Side-chain choices for a nanobody against a bacterial VOC domain-containing protein

A glutamate lying beside an arginine, amid aromatic side chains, is the most distinctive residue of this site on a bacterial VOC domain-containing protein. All complexes described here are computer models, and every outcome is a prediction rather than a measurement.

Target sequence: MPVVGIGGVFFRARDPKALLQWYQSHLGIMTTDDYQWRQAAGPTVFMPFSETTDYFPADKPWMMNFRVTELDALLASLRAAGIDVTTDAAWDTPETGRFARIIDPEGNPVELWEPPAA

Starting nanobody: DVQLQESGGGLVQAGGSLRLSCAASGSLSSFESVGWWRQAPGKEREFVARIWVLGRPDLADSVKGRFTISIDSAENTLALQMNRLKPEDTAVYYCFARGLDDYWGQGTQVTVSS

Structure prediction before any mutation:
Amino acid sequence: MPVVGIGGVFFRARDPKALLQWYQSHLGIMTTDDYQWRQAAGPTVFMPFSETTDYFPADKPWMMNFRVTELDALLASLRAAGIDVTTDAAWDTPETGRFARIIDPEGNPVELWEPPAA
Amino acid sequence: DVQLQESGGGLVQAGGSLRLSCAASGSLSSFESVGWWRQAPGKEREFVARIWVLGRPDLADSVKGRFTISIDSAENTLALQMNRLKPEDTAVYYCFARGLDDYWGQGTQVTVSS
């Protein structure tokens, strides 16, 4: 079992410095000087979707889903910063947690997921 | 090879409730999505409700607030609770699972009388 985890996520950006700063400022993704981000432990879902899926836009080959704590506080902060947040009460259940969607400054969809309390 | 079997269809008065179930031969939590589609006579099959792999539900606008979708992990069944039914909800309801392949149930008839 030589593969033990995801070592990196790399994506194209028109302005990588500005985009990284956006993620740091608004989602709190704090990297070291060599761009390492130490995540909290937890499960990661690794699943290919059908190419005809409508879970995320057809012109995007992947979408990031971030595990979040205190989702309401994060959403309030994002809205105060002028970032459009998509929510739907029908998405949230005690069994599966809570969800929100945002779009980064370069049009990449991002899903935010607060898992149910352990 | 996954097999899906619906149950719970029938005749109900407008304003009433009905609960559909779908039993699966494989784990429902291993699919990209599992859900319900319906087809009224002379119409194309249309999306009703689904649950995505992380458990996030998704409902068609026409059923939001009236229908609830859930998975019973212990029984490995997908359920659709339908409240405040209208005659336009009359259709054959199909259980659907999407993973590496698509799987459809045989369908169960729901008829809502005025």

Numbering runs sequentially along each chain, with no antibody scheme. At the start, the binder's CDR2 supplies most of the contacts, reaching that glutamate, Glu111, and the target's Phe49, Tyr55, Trp91, Phe99 and Trp113. CDR1 meets the target loop around Ser50, and framework Lys64 forms a salt bridge with target Asp88.

Round 1 makes Ser30Thr and Glu32Lys in CDR1. Ser30 grazes target Met47, while Glu32 rests on target Phe49 and hydrogen-bonds to Thr53 and the Ser50 backbone. The pair is predicted to bind more weakly and is dropped. The model gives no reliable placement, so blaming the loss of Glu32's hydrogen bonds is only an inference.

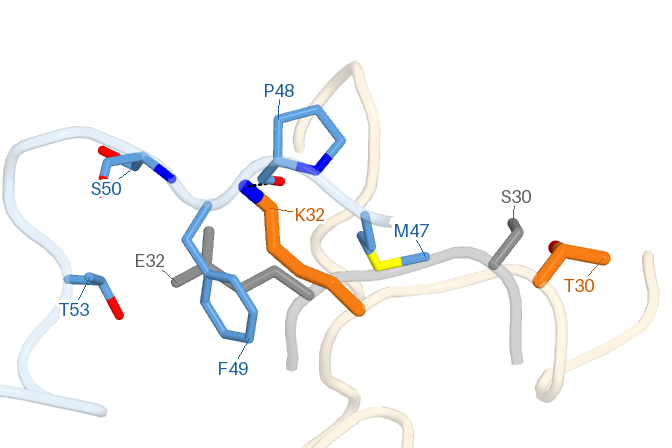
Glu32Lys and Ser30Thr, with old side chains gray, new ones orange, and target Met47, Pro48, Phe49, Ser50 and Thr53 blue. These views use one predicted model apiece and draw its polar contacts as dashes; the description keeps to bonds found in a majority of the models.

Round 2 tries Leu59Phe in CDR2, where the leucine has no lasting target contact. The mutation is computed to be favorable and is kept. The ring lies against target Ala90, and binder Pro57 gains contact with target Thr93, suggesting that the larger side chain fills a gap.

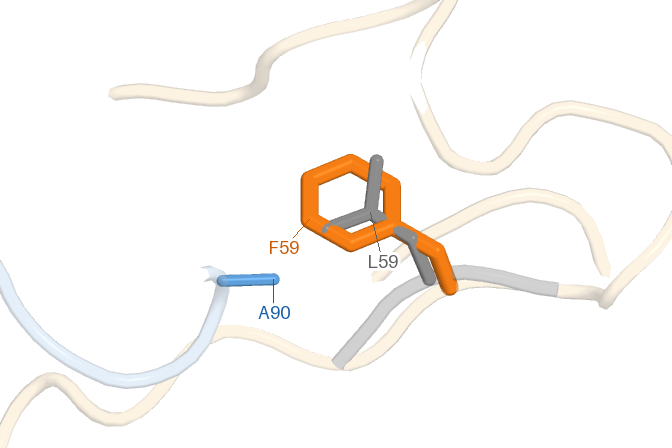
Leu59Phe beside target Ala90.

Round 3 combines Phe31Ile in CDR1 with Leu54Thr in CDR2. Phe31 brushes target Met47, and Leu54 sits against target Val45, Phe99 and Trp113. The variant is predicted to bind more weakly than the best design so far. Ile31 makes no stable contact, and Thr54 trades the hydrophobic patch for packing and a hydrogen bond with target Tyr55, probably a poor exchange.

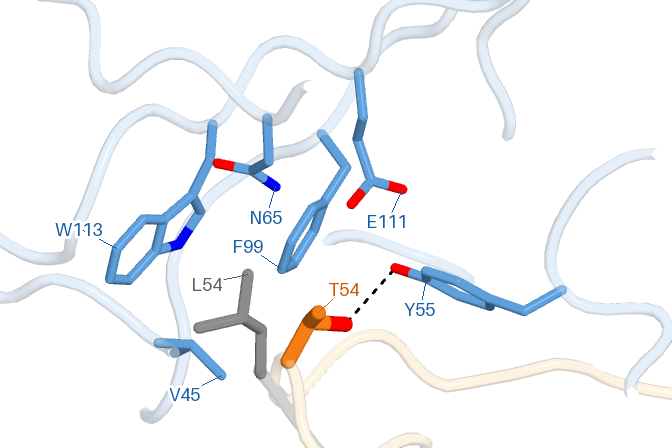
Leu54Thr among target Val45, Tyr55, Phe99 and Trp113.

Round 4 pairs Trp52His with Leu54Lys, replacing the CDR2 tryptophan that lies on target Phe49 and Tyr55 along with the same leucine. Much weaker binding is predicted, and no dependable arrangement emerges. Shrinking the ring and putting a charge into a nonpolar patch could each be responsible.

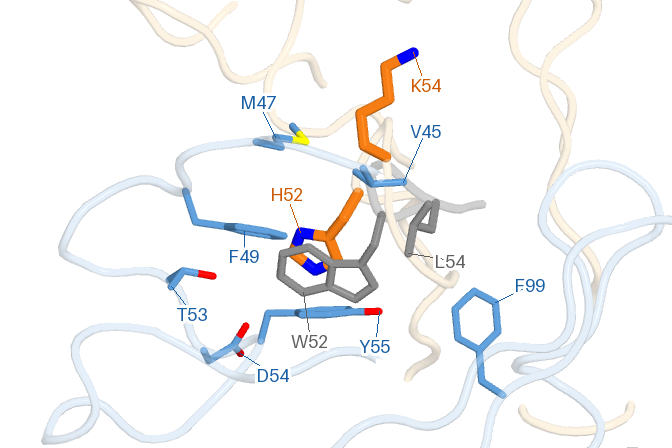
Leu54Lys and Trp52His near target Val45, Phe49, Tyr55 and Phe99.

Round 5 brings Ser30Tyr, at the fringe of target Met47, and Leu54Val, on the hydrophobic patch. This design is predicted to bind more tightly, and both mutations carry forward. Tyr30 still only skims Met47, while Val54 keeps target Phe99 and Trp113 but gives up Val45. These contacts do not explain the gain.

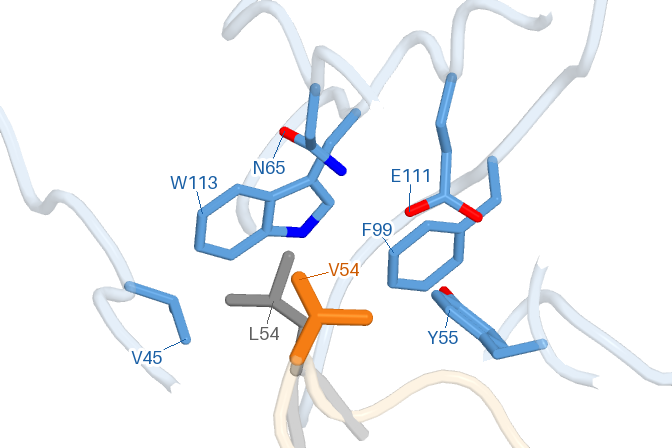
Leu54Val with target Val45, Phe99 and Trp113.

Round 6 makes Pro57Arg in CDR2, where the proline leans on target Trp91 and Thr93. The change is computed to be favorable and is adopted. Arg57 retains both contacts and adds hydrogen bonds to target Thr93 and Thr96, plus one between its backbone and that of Trp91. Proline has no amide hydrogen to donate, so both backbone and side chain may contribute.

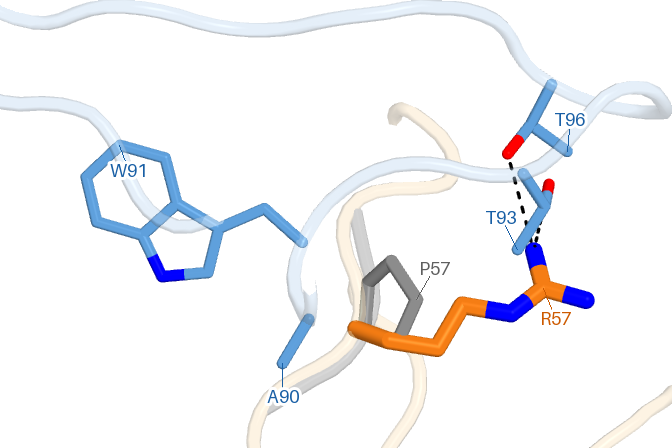
Pro57Arg alongside target Ala90, Trp91, Thr93 and Thr96.

Round 7 joins Phe31His to Arg98Ile in CDR3. Both old residues touch the target lightly, Phe31 at Met47 and Arg98 at Ser50 and Thr52. Tighter binding is predicted, and the pair enters the best design so far. His31 stays marginal and Ile98 has no steady partner, but binder Tyr30 now settles on target Phe46 and Met47 and hydrogen-bonds to the Phe46 backbone. The benefit may therefore be indirect, through a repositioned CDR1.

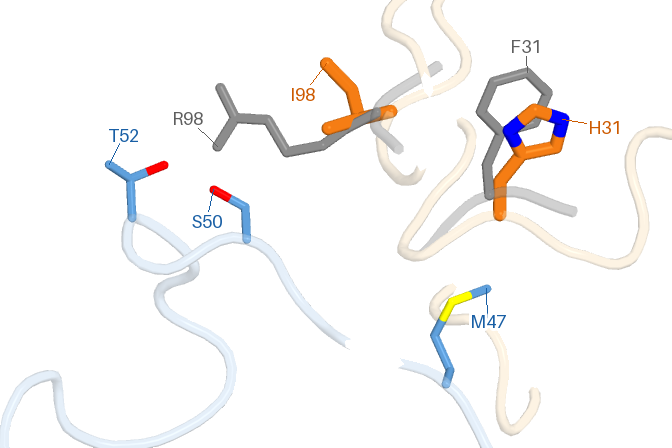
Arg98Ile and Phe31His near target Met47, Ser50 and Thr52.

Round 8 tests Gly55Glu in CDR2 with Leu100Val in CDR3. The glycine's backbone hydrogen-bonds to target Thr96, and Leu100 just reaches target Met47. Together they are computed to be strongly unfavorable. Glu55 presses on Thr96 without the hydrogen bond, Val100 loses touch, and binder Arg57 no longer packs against target Trp91. A plausible reading is that position 55 has little room for a side chain.

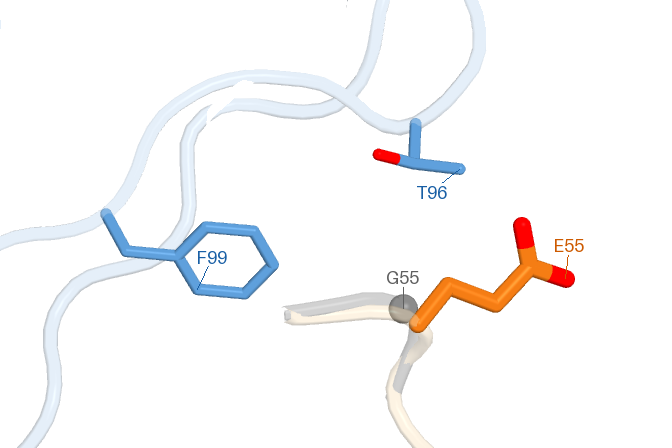
Gly55Glu next to target Thr96 and Phe99.

Round 9 introduces Tyr30Asn and Arg57Glu. The tyrosine holds target Phe46 and Met47, and the arginine engages target Trp91, Thr93 and Thr96. The result is predicted to bind more weakly. Asn30 merely grazes Met47, while Glu57 keeps the backbone bond and the Thr93 contact but loses the Trp91 packing and the Thr96 bond. Either shorter side chain could account for the decline.

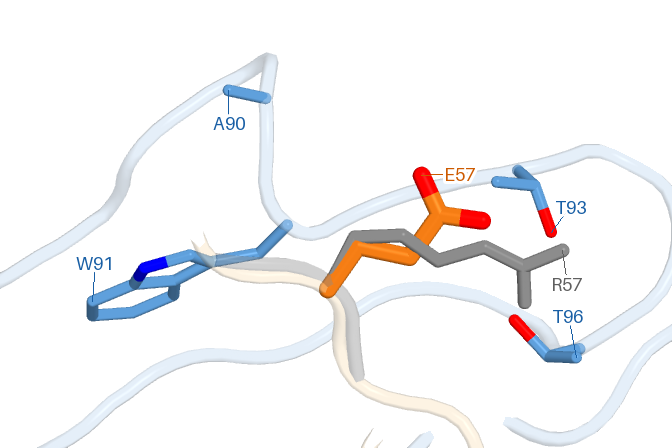
Arg57Glu with target Ala90, Trp91, Thr93 and Thr96.

Round 10 makes Arg56Ile in CDR2. This arginine lies against target Tyr55, Trp91 and Phe99 and forms a salt bridge with Glu111, close to the like charge of target Arg101. The mutant is predicted to bind far more weakly. Isoleucine touches the same aromatic rings, which points to the missing salt bridge as the cost.

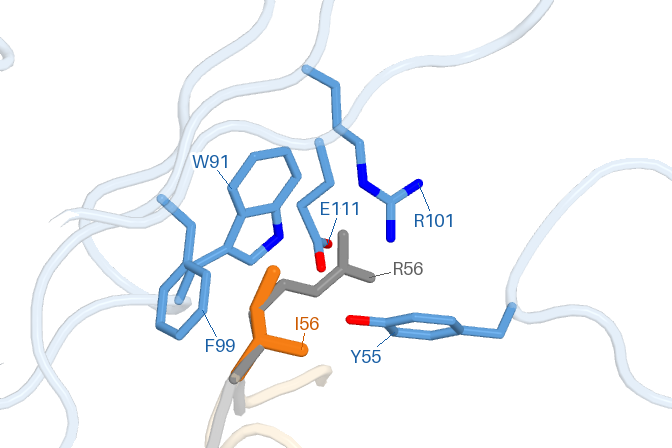
Arg56Ile amid target Tyr55, Trp91, Phe99, Arg101 and Glu111.

Round 11 applies Arg57Pro, removing the residue hydrogen-bonded to target Trp91 and Thr96. The reversion is computed to be unfavorable. Proline still rests on target Trp91 and Thr93 but makes neither bond, supporting the interpretation of round 6.

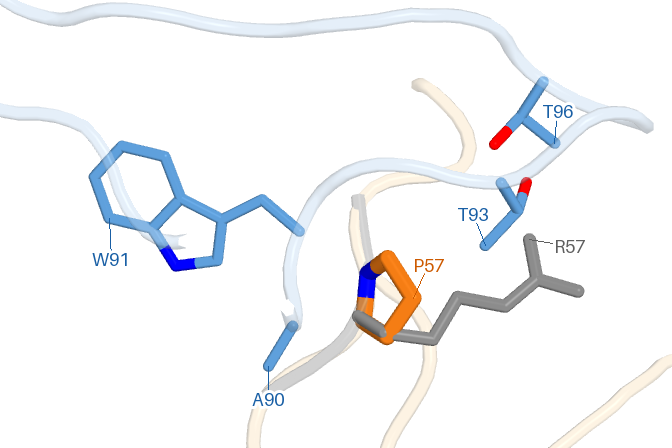
Arg57Pro beside target Ala90, Trp91, Thr93 and Thr96.

Round 12 tries Arg56Lys at the position paired with target Glu111. Predicted binding is about the same, and arginine stays. Lysine preserves both the aromatic contacts and the salt bridge, so a positive charge on a long side chain seems to be what counts.

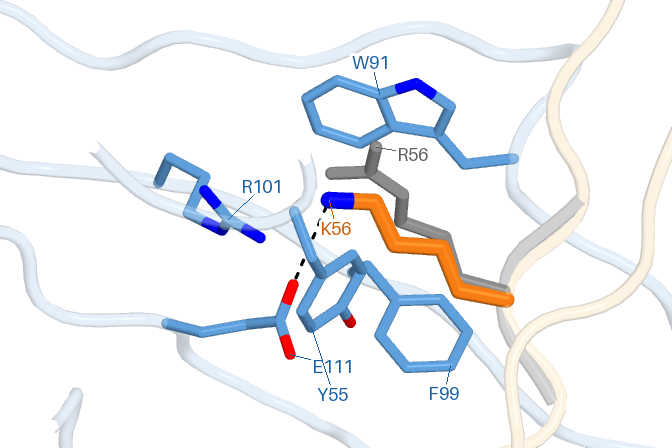
Arg56Lys among target Tyr55, Trp91, Phe99, Arg101 and Glu111.

Round 13 makes Val54Phe, where valine contacts target Phe99 and Trp113. This is computed to be highly unfavorable. The ring additionally reaches target Val45 and Asn65, but binder Tyr30 loses its hold on target Phe46 and Met47. The extra bulk probably shifts the nanobody at the expense of CDR1.

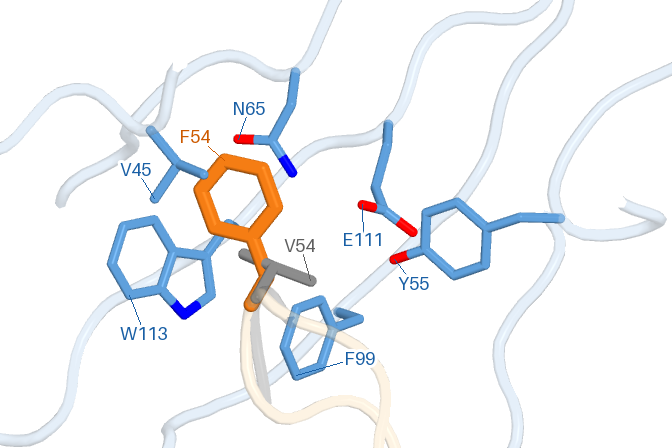
Val54Phe with target Val45, Asn65, Phe99 and Trp113.

Round 14, Phe59Tyr, adds a hydroxyl to the ring lying on target Ala90. The computed effect is roughly neutral, and phenylalanine is retained. Tyrosine makes the same contact, and its hydroxyl apparently adds nothing.

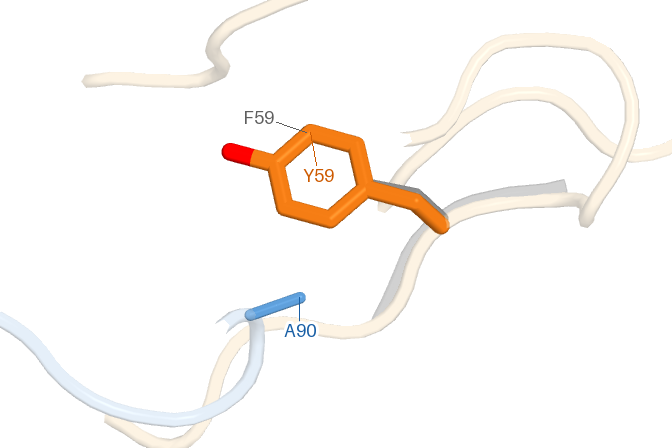
Phe59Tyr next to target Ala90.

Round 15 places Val53Glu in CDR2, where valine nestles against target Val45, Met47 and Phe49. The mutant is predicted to bind more weakly. Glutamate loses Val45, and binder Tyr30 again lets go of target Phe46 and Met47. A carboxylate likely suits this nonpolar surface poorly.

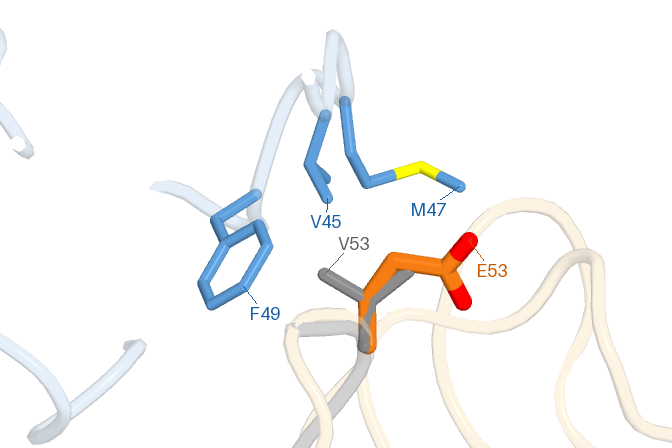
Val53Glu facing target Val45, Met47 and Phe49.

Round 16 combines Arg50Gly and Arg56Lys in CDR2, changing the salt-bridge partners of target Asp54 and Glu111 respectively. The pair is computed to be unfavorable. Lys56 keeps its bridge, whereas Gly50 has no lasting contact. Since Arg56Lys alone is about neutral, the lost Asp54 bridge is the likely cause.

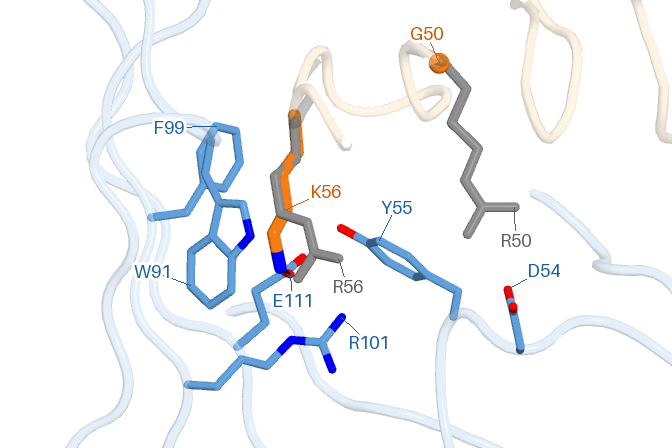
Arg56Lys and Arg50Gly with target Asp54, Tyr55, Trp91, Phe99 and Glu111.

Round 17 tests Arg50Phe, again replacing the partner of target Asp54. Weaker binding is predicted. The ring finds no stable contact, and a new hydrogen bond from binder Asp58 to target Trp91 apparently does not make up for the salt bridge.

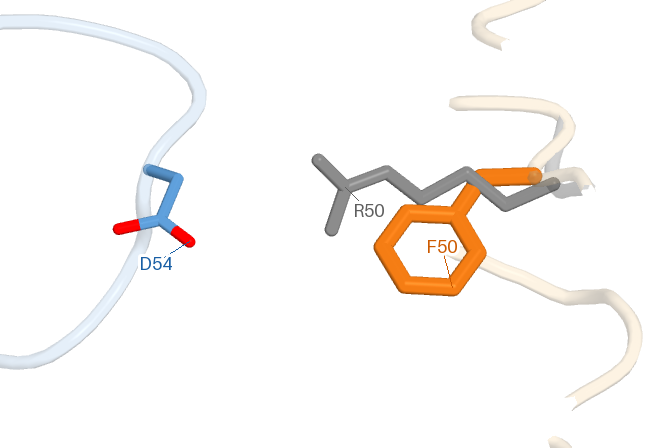
Arg50Phe near target Asp54.

The best design overall is the one from round 7, carrying Ser30Tyr, Phe31His, Leu54Val, Pro57Arg, Leu59Phe and Arg98Ile. It is predicted to bind far more tightly than the starting nanobody, and its interface is modelled with confidence.

Final nanobody: DVQLQESGGGLVQAGGSLRLSCAASGSLSYHESVGWWRQAPGKEREFVARIWVVGRRDFADSVKGRFTISIDSAENTLALQMNRLKPEDTAVYYCFAIGLDDYWGQGTQVTVSS

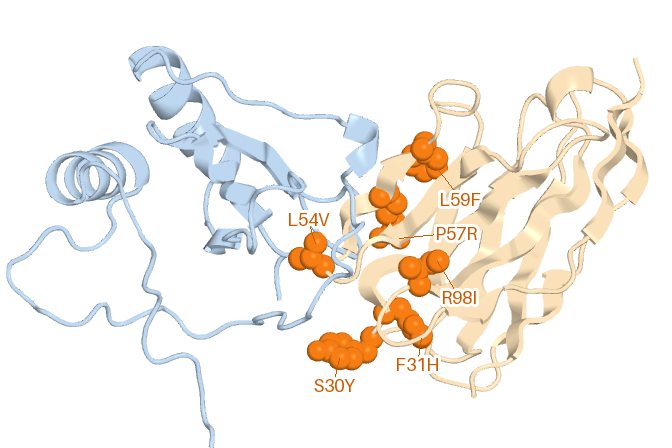
The whole final complex, with the target pale blue, the binder pale orange and side chains that differ from the start as orange spheres.

The predictions favor a binder whose CDR2 carries the interface, with positive charges facing the target's carboxylates: arginine or lysine at 56 for Glu111, and arginine at 50 for Asp54. They prefer arginine to proline at 57, where it hydrogen-bonds to target Trp91 and Thr96, and an aromatic ring at 59 against target Ala90. Compact nonpolar residues suit 53 and 54. Binder Tyr30, Glu32, Trp52 and Gly55 also look worth keeping, although each is changed only alongside another mutation.

The models disfavor removing either CDR2 salt bridge, putting a carboxylate at 53 or placing a bulky ring at 54. Paired mutations also argue, less firmly, against polar or charged residues at 54 and glutamate at 55. Added contact at one position is expected to help only if the rest of the interface, notably Tyr30 on target Phe46 and Met47, stays in place.